# Substitutions in a minibinder against 2'-5' oligoadenylate synthase

A phenylalanine on a loop of 2'-5' oligoadenylate synthase from Archelosauria sat at the center of the site covered by this 90-residue minibinder. Every structure and every effect on binding described here came from computational prediction, not measurement.

Target sequence: GSHMVKVQVKQLQGMSLTRKVHPSTTVWELKGEIEKEWCIPRYQQRLALQDNPSNLPALRDGDSLAAHGLFYDIVLLLLCTEPQEMEVLVKDSNKTTVYTVRPTDTVKQLKQQIYACQHVPVEQQRLTYETKELENHHTLEHYHVQPRSTIYLLLRLRGG

Starting binder: SELSEEEREKLLEYALRAAEILGKDPDDKVAIRLLMLFFMKNIKGGDVLERMFERVKKDPEKKEQFKENMLEMIEEFIEEYEEEEEEEEE

In silico complex, binder last:
């Protein structure tokens, strides 16, 4: 049969949720369930075992529960953090440029940084990430932009 | 890349501790090597294994769940290894 572990996730204010998942489930996938239920973006989530010493690191997104040695029912504490600065790579036909952003920055704010650094007017910038064109009013977190991932810059042609 | 002698000795220690919990013969060299390989490929760090064993020792319910889930994951690991060998031979 299916070999599931029961994961209870608790917020400090008493709310909790429970999910049965296979130990091969990644922390990133588990954070997705939390995001669906409580509308807390994955990158603001830090998950730690309730019985961990106070200074242990949070569970790592790319690792499974099994990789963390969790082959049994567990209780996790959810700690929500303010968005942290991250680096993203903006690549055009010639070069790749590193920008420091926050997940809560809008695409327009990133375009303004690109204008300031590379002198490409905001209205001429077309940004794509994982096949999606990034719209000005949405945040980078809306598109799930990861640290040190690549955003492609294309220039809009004049004369339409 | 290559495990140091100390890392291999620790991995062996962990495999023997797991074998005891799972009811496997500690002298079954094939089973012990399989556990070592499983831990090397699937568990991220020796401190993780130490904490896992500590929790399992303290809680009989977690110990039983560990036994069930570990055996199933090991069986899945073996099946994946056998499938990879068959695909390479084809």
């Amino acid at each position: 049969g299916s070999h599931m572990v029961k994961v209870q996730v608790k917020q400090l204010q008493g709310m909790s949720l429970t999910r049965k998942v296979h130990p091969s489930t990644t922390v990133w996938e588990l954070k997705g369930e939390i995001e669906k239920e409580w509308c807390i973006p994955r990158y603001q989530q830090r998950l730690a075992l309730q019985d961990n010493p106070s200074n242990l690191p949070a569970l790592r997104d790319g690792d499974s529960l099994a990789a963390h040695g969790l082959f049994y029912d567990i209780v996790l504490l959810l700690l929500c953090t303010e968005p942290q600065e991250m680096e993203v790579l903006v690549k055009d036909s010639n070069k790749t440029t590193v920008y420091t952003v926050r997940p809560t920055d809008t695409v327009k704010q990133l375009k303004q940084q690109i204008y300031a650094c590379q002198h490409v007017p905001v209205e001429q910038q077309r940004l794509t990430y994982e096949t999606k064109e990034l719209e000005n009013h949405h945040t980078l977190e809306h598109y799930h932009v990861q640290p040190r991932s690549t955003i492609y810059l294309l220039l809009r042609l004049r004369g339409g | 890349s290559e495990l140091s002698e100390e890392e291999r000795e620790k991995l062996l220690e962990y495999a023997l501790r797991a074998a005891e919990i799972l009811g496997k013969d500690p002298d079954d060299k094939v089973a012990i090597r399989l556990l070592m390989l499983f831990f090397m490929k699937n568990i991220k760090g020796g401190d993780v294994l130490e904490r896992m064993f500590e929790r399992v020792k303290k809680d009989p319910e977690k110990k039983e769940q560990f036994k069930e889930n570990m055996l199933e994951m090991i069986e899945e690991f073996i099946e994946e290894y056998e499938e990879e060998e068959e695909e390479e031979e084809e």

That phenylalanine, target F71, was surrounded by binder F38, I43, M52, F66, N69, M70 and M73. Beside it, target Y72 lay against the binder's third and fourth helices. Each step altered the current lead, meaning the best design up to that point.

## Step 1: R55->Y/Q65->Y

Binder R55, in helix 3, formed a salt bridge with target D51 and touched Y72, while binder Q65, in helix 4, touched target Y72 and hydrogen-bonded to D73. Replacing both with tyrosine was computed to be strongly unfavorable. The binder could no longer be placed reliably, perhaps because bulky rings could not reproduce those polar links. The starting design remained the current lead.

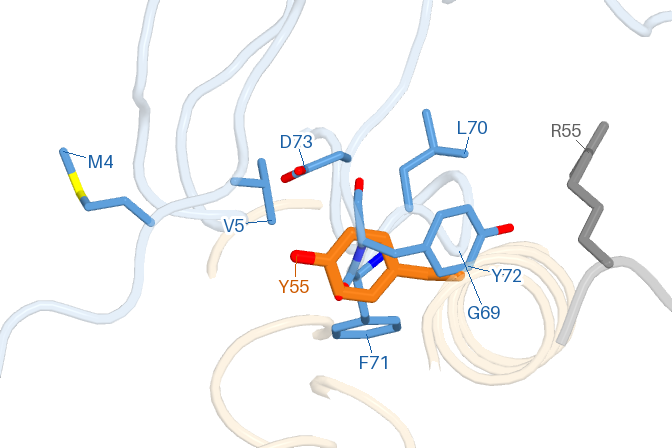
R55->Y is overlaid on the earlier pose, with the old side chain gray, the new one orange, and target residues including F71, Y72 and D73 blue. Throughout, dashed lines are the polar contacts of just the one model drawn; the discussion ignores those that don't recur across predictions.

## Step 2: N42->Q/I43->F

Binder N42, in helix 2, grazed target A66 and A67, and the adjoining loop residue I43 rested on target F71. Enlarging both was computed to be very unfavorable and left the binding arrangement uncertain. Crowding near F71 was a plausible cause, though neither substitution was tested alone.

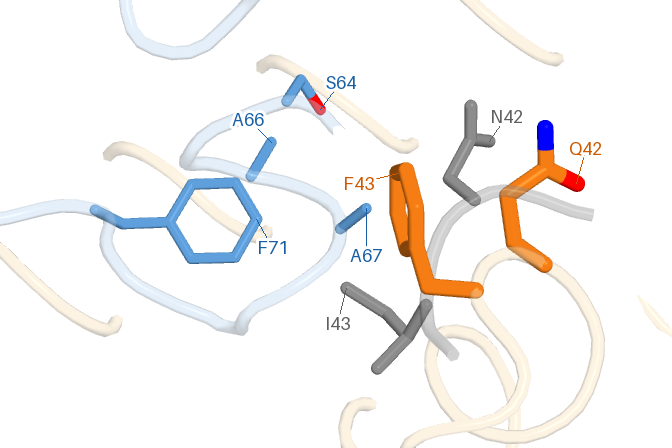
N42->Q/I43->F is superimposed on the earlier pose near target A66, A67 and F71.

## Step 3: N42->F/R55->K

Phenylalanine replaced binder N42, at the fringe of target A66 and A67, and lysine replaced R55, the partner of target D51 and Y72. The computed effect was again strongly unfavorable, with no dependable complex. Keeping a positive charge at position 55 was thus insufficient here, but the new ring could equally have been responsible.

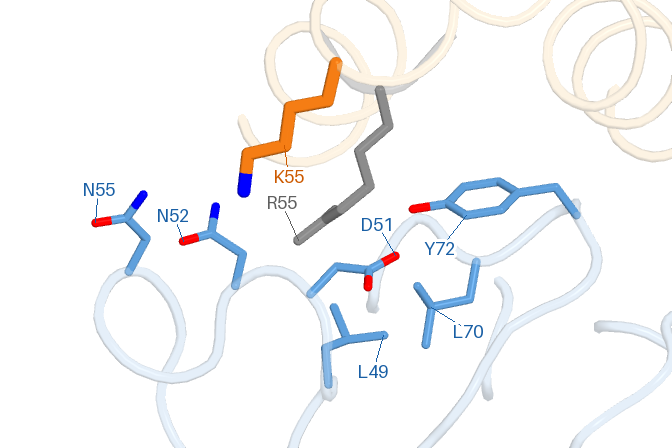
R55->K is shown beside target L49, D51 and Y72.

## Step 4: N69->W

In helix 4, binder N69 lay against target F71 and hydrogen-bonded to its backbone. Tryptophan here was computed to be unfavorable, and its contacts could not be assigned with confidence. A small amide probably reached that backbone from a space too tight for an indole.

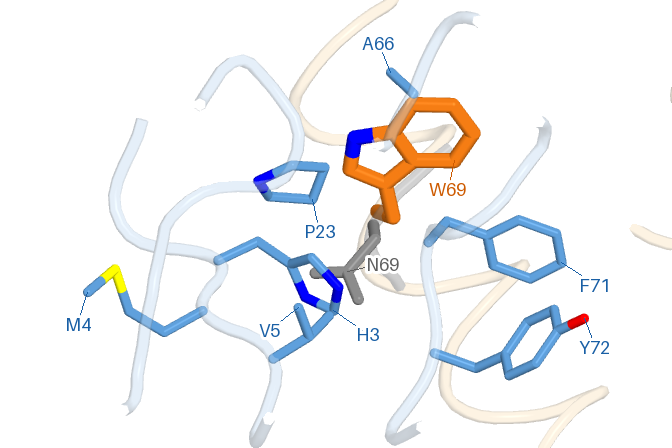
N69->W appears among target H3, P23, F71 and Y72.

## Step 5: E76->K

Binder E76, further along helix 4, only brushed target H22. Reversing its charge was computed to be highly unfavorable, and no trustworthy placement emerged. So faint a contact did not explain the loss, although longer-range electrostatics may have contributed.

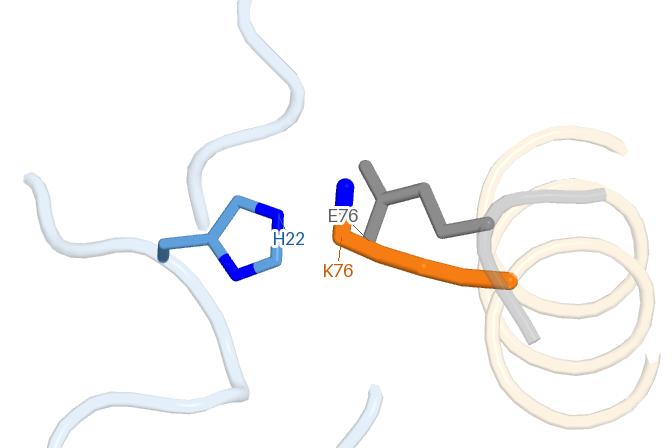
E76->K is laid onto the earlier pose next to target H22.

## Step 6: K57->E

Binder K57, in helix 3, had no lasting contact with the target. This charge reversal was computed to be favorable, and the variant became the current lead. E57 made no stable contact either, so any benefit was presumably indirect, through overall charge or the behavior of the helix.

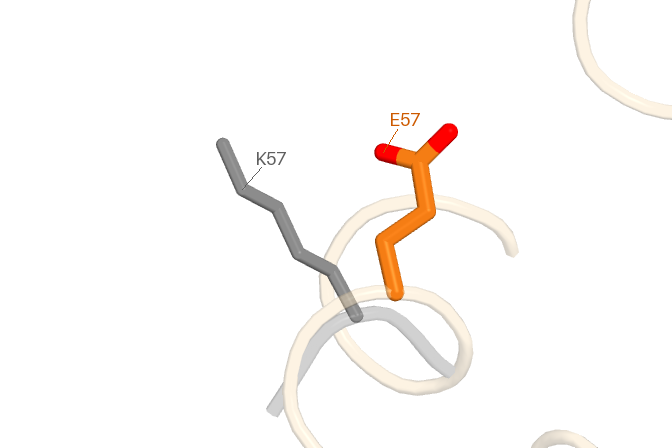
K57->E is shown with no target residue near enough to draw.

## Step 7: M52->N/Y81->F

Binder M52, in helix 3, covered target G69 and F71, whereas Y81, in helix 4, had no consistent target partner. The pair was computed to be unfavorable and was dropped. N52 hydrogen-bonded to target Y72 and the G69 backbone but no longer reached F71. Binder R55 also lost target Y72, and binder M73 lost target P23. The added hydrogen bonds apparently did not repay the lost nonpolar packing, though Y81->F may have contributed.

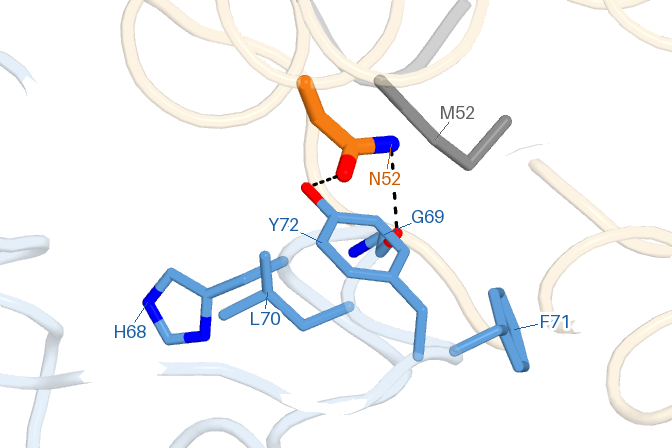
M52->N is seen against target G69, F71 and Y72.

## Step 8: I43->P/R55->H

In the current lead, binder I43 touched target F71 and R55 leaned on target Y72. Proline and histidine in their places were computed to be markedly unfavorable, yielding no credible binding geometry. Proline may have distorted the loop, or histidine may have lacked arginine's reach.

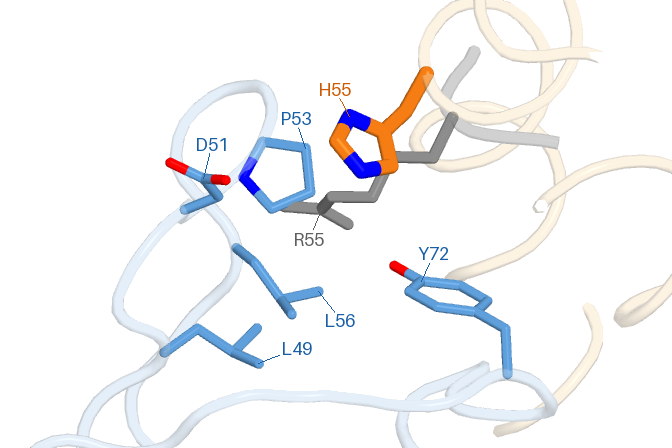
R55->H is drawn with target D51, L56 and Y72.

## Step 9: R55->G

This substitution removed the binder side chain that lay along target Y72. It was computed to be unfavorable. G55 scarcely reached Y72, and binder M73 lost target P23, although binder R51 gained contact with target L49 and a hydrogen bond to the H68 backbone. Both reduced packing and glycine's tendency to loosen helices could have accounted for the result.

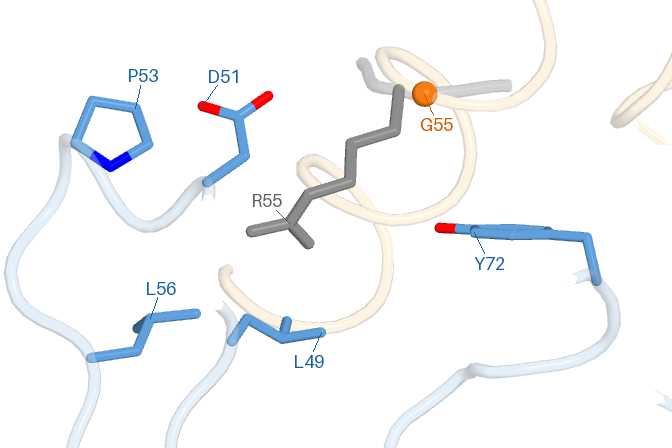
R55->G is viewed near target L49, D51 and Y72.

## Step 10: K62->E/N69->Y

Both positions lay in binder helix 4, where K62 contacted target Y72, and N69 touched target H3 and F71 while bonding to the F71 backbone. Together the substitutions were computed to be strongly unfavorable, leaving the interface unresolved. As in step 4, an aromatic ring at 69 may have been too large, but its effect could not be separated from the charge reversal.

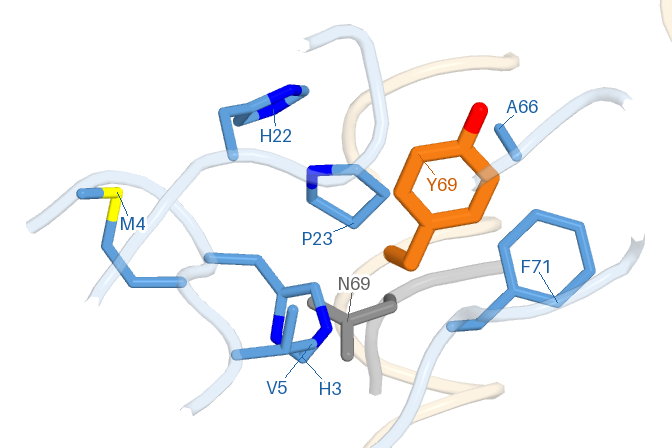
N69->Y is shown amid target H3, P23, A66 and F71.

## Step 11: M70->Y

Binder M70, in helix 4, formed part of the wall around target F71. Tyrosine was computed to be unfavorable there. Y70 still met F71, but binder M73 parted from target P23, suggesting that the rigid ring disturbed neighboring packing that flexible methionine had allowed.

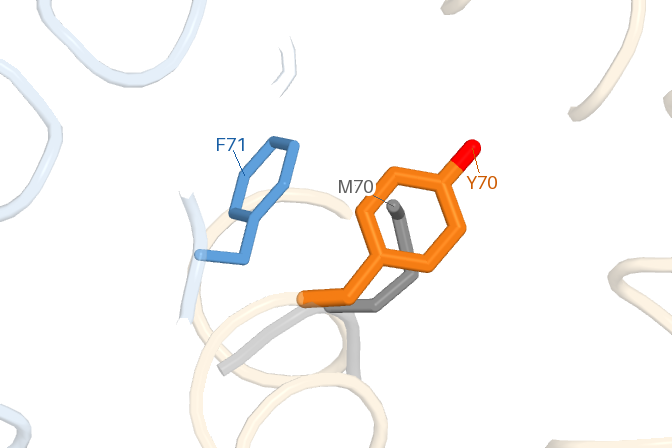
M70->Y is pictured next to target F71.

## Step 12: R51->Y

Binder R51, in helix 3, rested against target L56. The change to tyrosine was computed to be favorable, and it joined K57->E in the current lead. Y51 lay against both target L49 and L56 and hydrogen-bonded to the backbone of target D51. A ring with a polar tip likely suited these leucines and the nearby backbone better than a charged group did. The gain came despite lost packing of binder Q65 on target D73 and binder M73 on target P23.

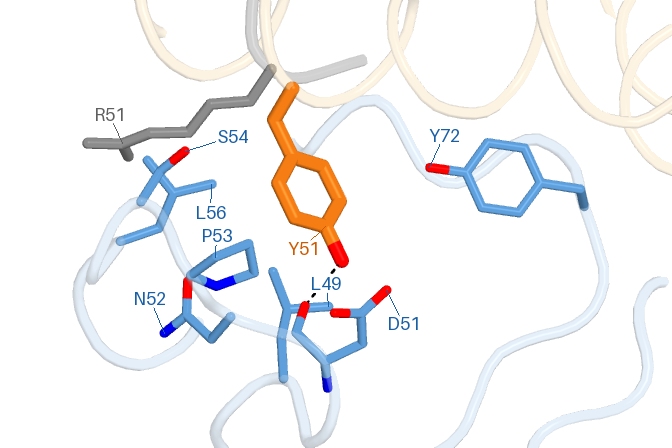
R51->Y is displayed with target L49, D51 and L56.

## Step 13: E9->K/N42->Y

Binder E9, in helix 1, made no persistent target contact, and N42 skimmed target A66 and A67. This combination was computed to be unfavorable and was not kept. Y42 remained marginal and K9 found no partner. Packing was regained between binder F38, K44 and Q65 and target F71, D63 and D73, respectively, and binder E61 moved away from the like-charged D73. However, binder Y51 lost its hydrogen bond to the target backbone. These mixed changes offered no clear explanation.

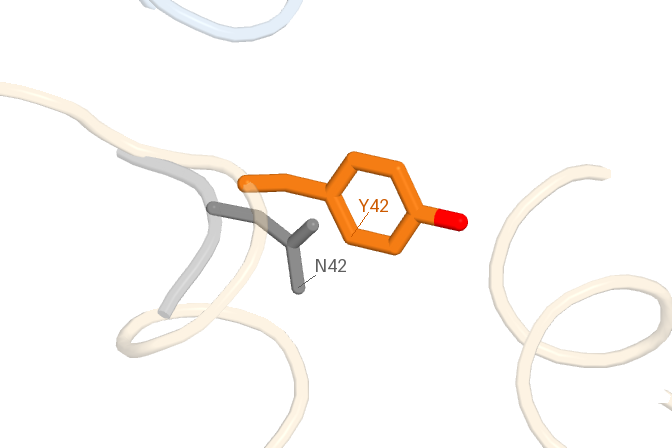
N42->Y appears without any target residue within drawing distance.

## Step 14: N42->G/Y51->L

Glycine replaced binder N42, on the edge of target A66 and A67, while leucine replaced Y51, which contacted target L49, L56 and the D51 backbone. The result was computed to be very unfavorable, with no reliable docked arrangement. Leucine could not supply tyrosine's side-chain hydrogen bond, and glycine may have frayed the end of helix 2.

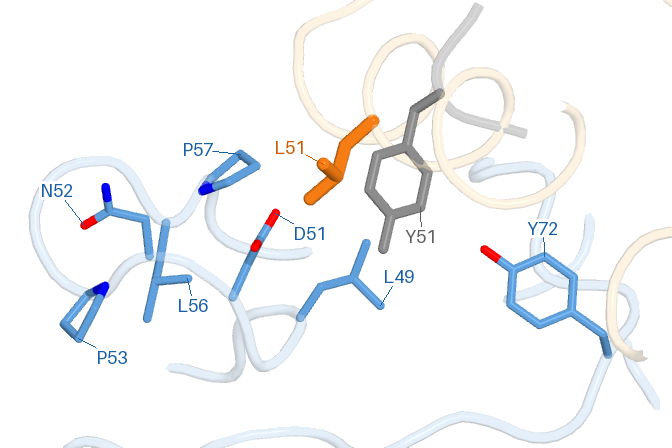
Y51->L is shown facing target L49, D51 and L56.

## Step 15: I43->L/M52->L

Binder I43 and M52 both bordered target F71, with M52 also covering target G69. Leucine at both positions was computed to be strongly unfavorable, and the binder's position became uncertain. Since both side chains stayed hydrophobic, shape probably mattered at one or both sites.

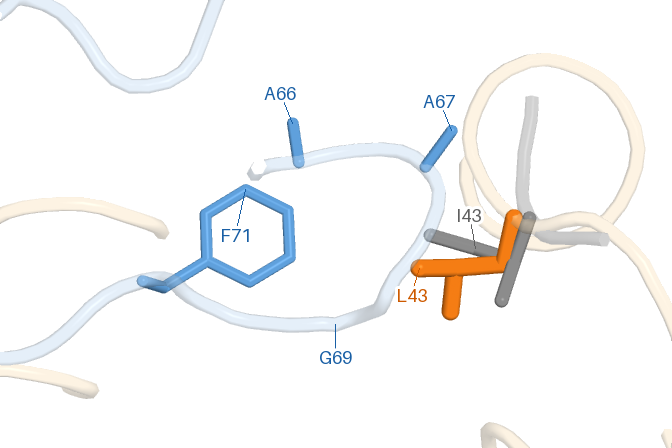
I43->L is drawn beside target A67, G69 and F71.

## Step 16: F38->Y/K44->R

In the current lead, F38 in helix 2 no longer held a steady target contact. Binder loop residue K44 made backbone hydrogen bonds to target R60 and A67. The two substitutions were computed to be favorable and were carried forward. Y38 just grazed target F71. R44 kept the backbone bond to A67, lay against target R60, D63 and A67, and formed a salt bridge with D63. That bridge and packing may have outweighed repulsion from the nearby R60, though neither substitution was isolated.

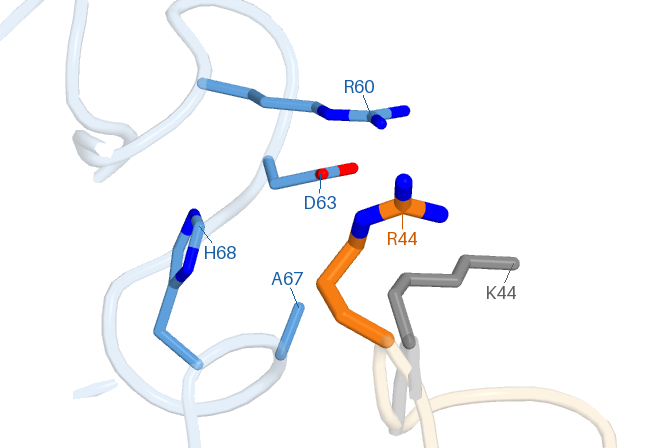
K44->R is seen with target R60, D63, A67 and H68.

## The design with F38->Y/K44->R/R51->Y/K57->E

The best design overall came from step 16, and its binding was computed to be far more favorable than that of the start, with a confidently predicted interface.

Final sequence: SELSEEEREKLLEYALRAAEILGKDPDDKVAIRLLMLYFMKNIRGGDVLEYMFERVEKDPEKKEQFKENMLEMIEEFIEEYEEEEEEEEE

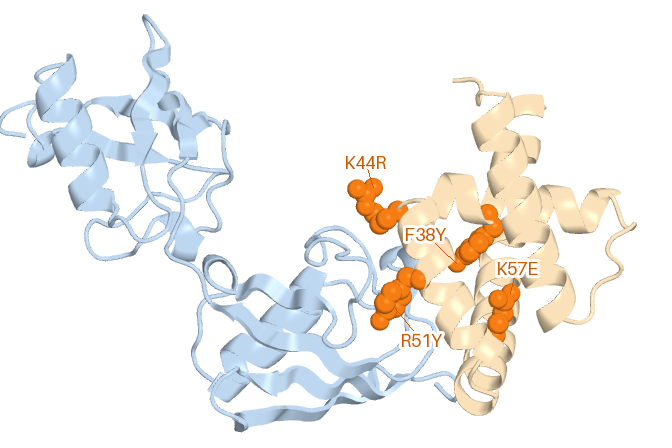
The whole final complex shows the target in pale blue and the binder in pale orange, with side chains that differ from the start as orange spheres.

## What the predictions favored for this target

The predictions favored a closely fitted nonpolar pocket around target F71, built from binder I43, M52, F66, M70 and M73, with a small amide at 69 bonding to the F71 backbone. Binder V56, K62 and Q65 flanked target Y72, Q65 hydrogen-bonded to target D73, and binder E72 hydrogen-bonded to target H3. Binder V56, F66, E72 and M73 were never varied, so their roles rested on modelled contacts alone.

Around the rim, the preferred residues were a tyrosine at binder position 51 for target L49, L56 and the D51 backbone, an arginine at 55 near target D51, and an arginine at 44 near target D63, the last tested only alongside Y38. Glutamate was favored over lysine at binder positions 57 and 76, for reasons the contacts did not reveal.

The single substitutions argued against tryptophan at 69, tyrosine at 70 and glycine at 55. Every variant that changed N42, I43 or M52 was also computed to be unfavorable, although each carried two substitutions. Around F71, the predictions favored preserving side-chain shape as well as hydrophobicity.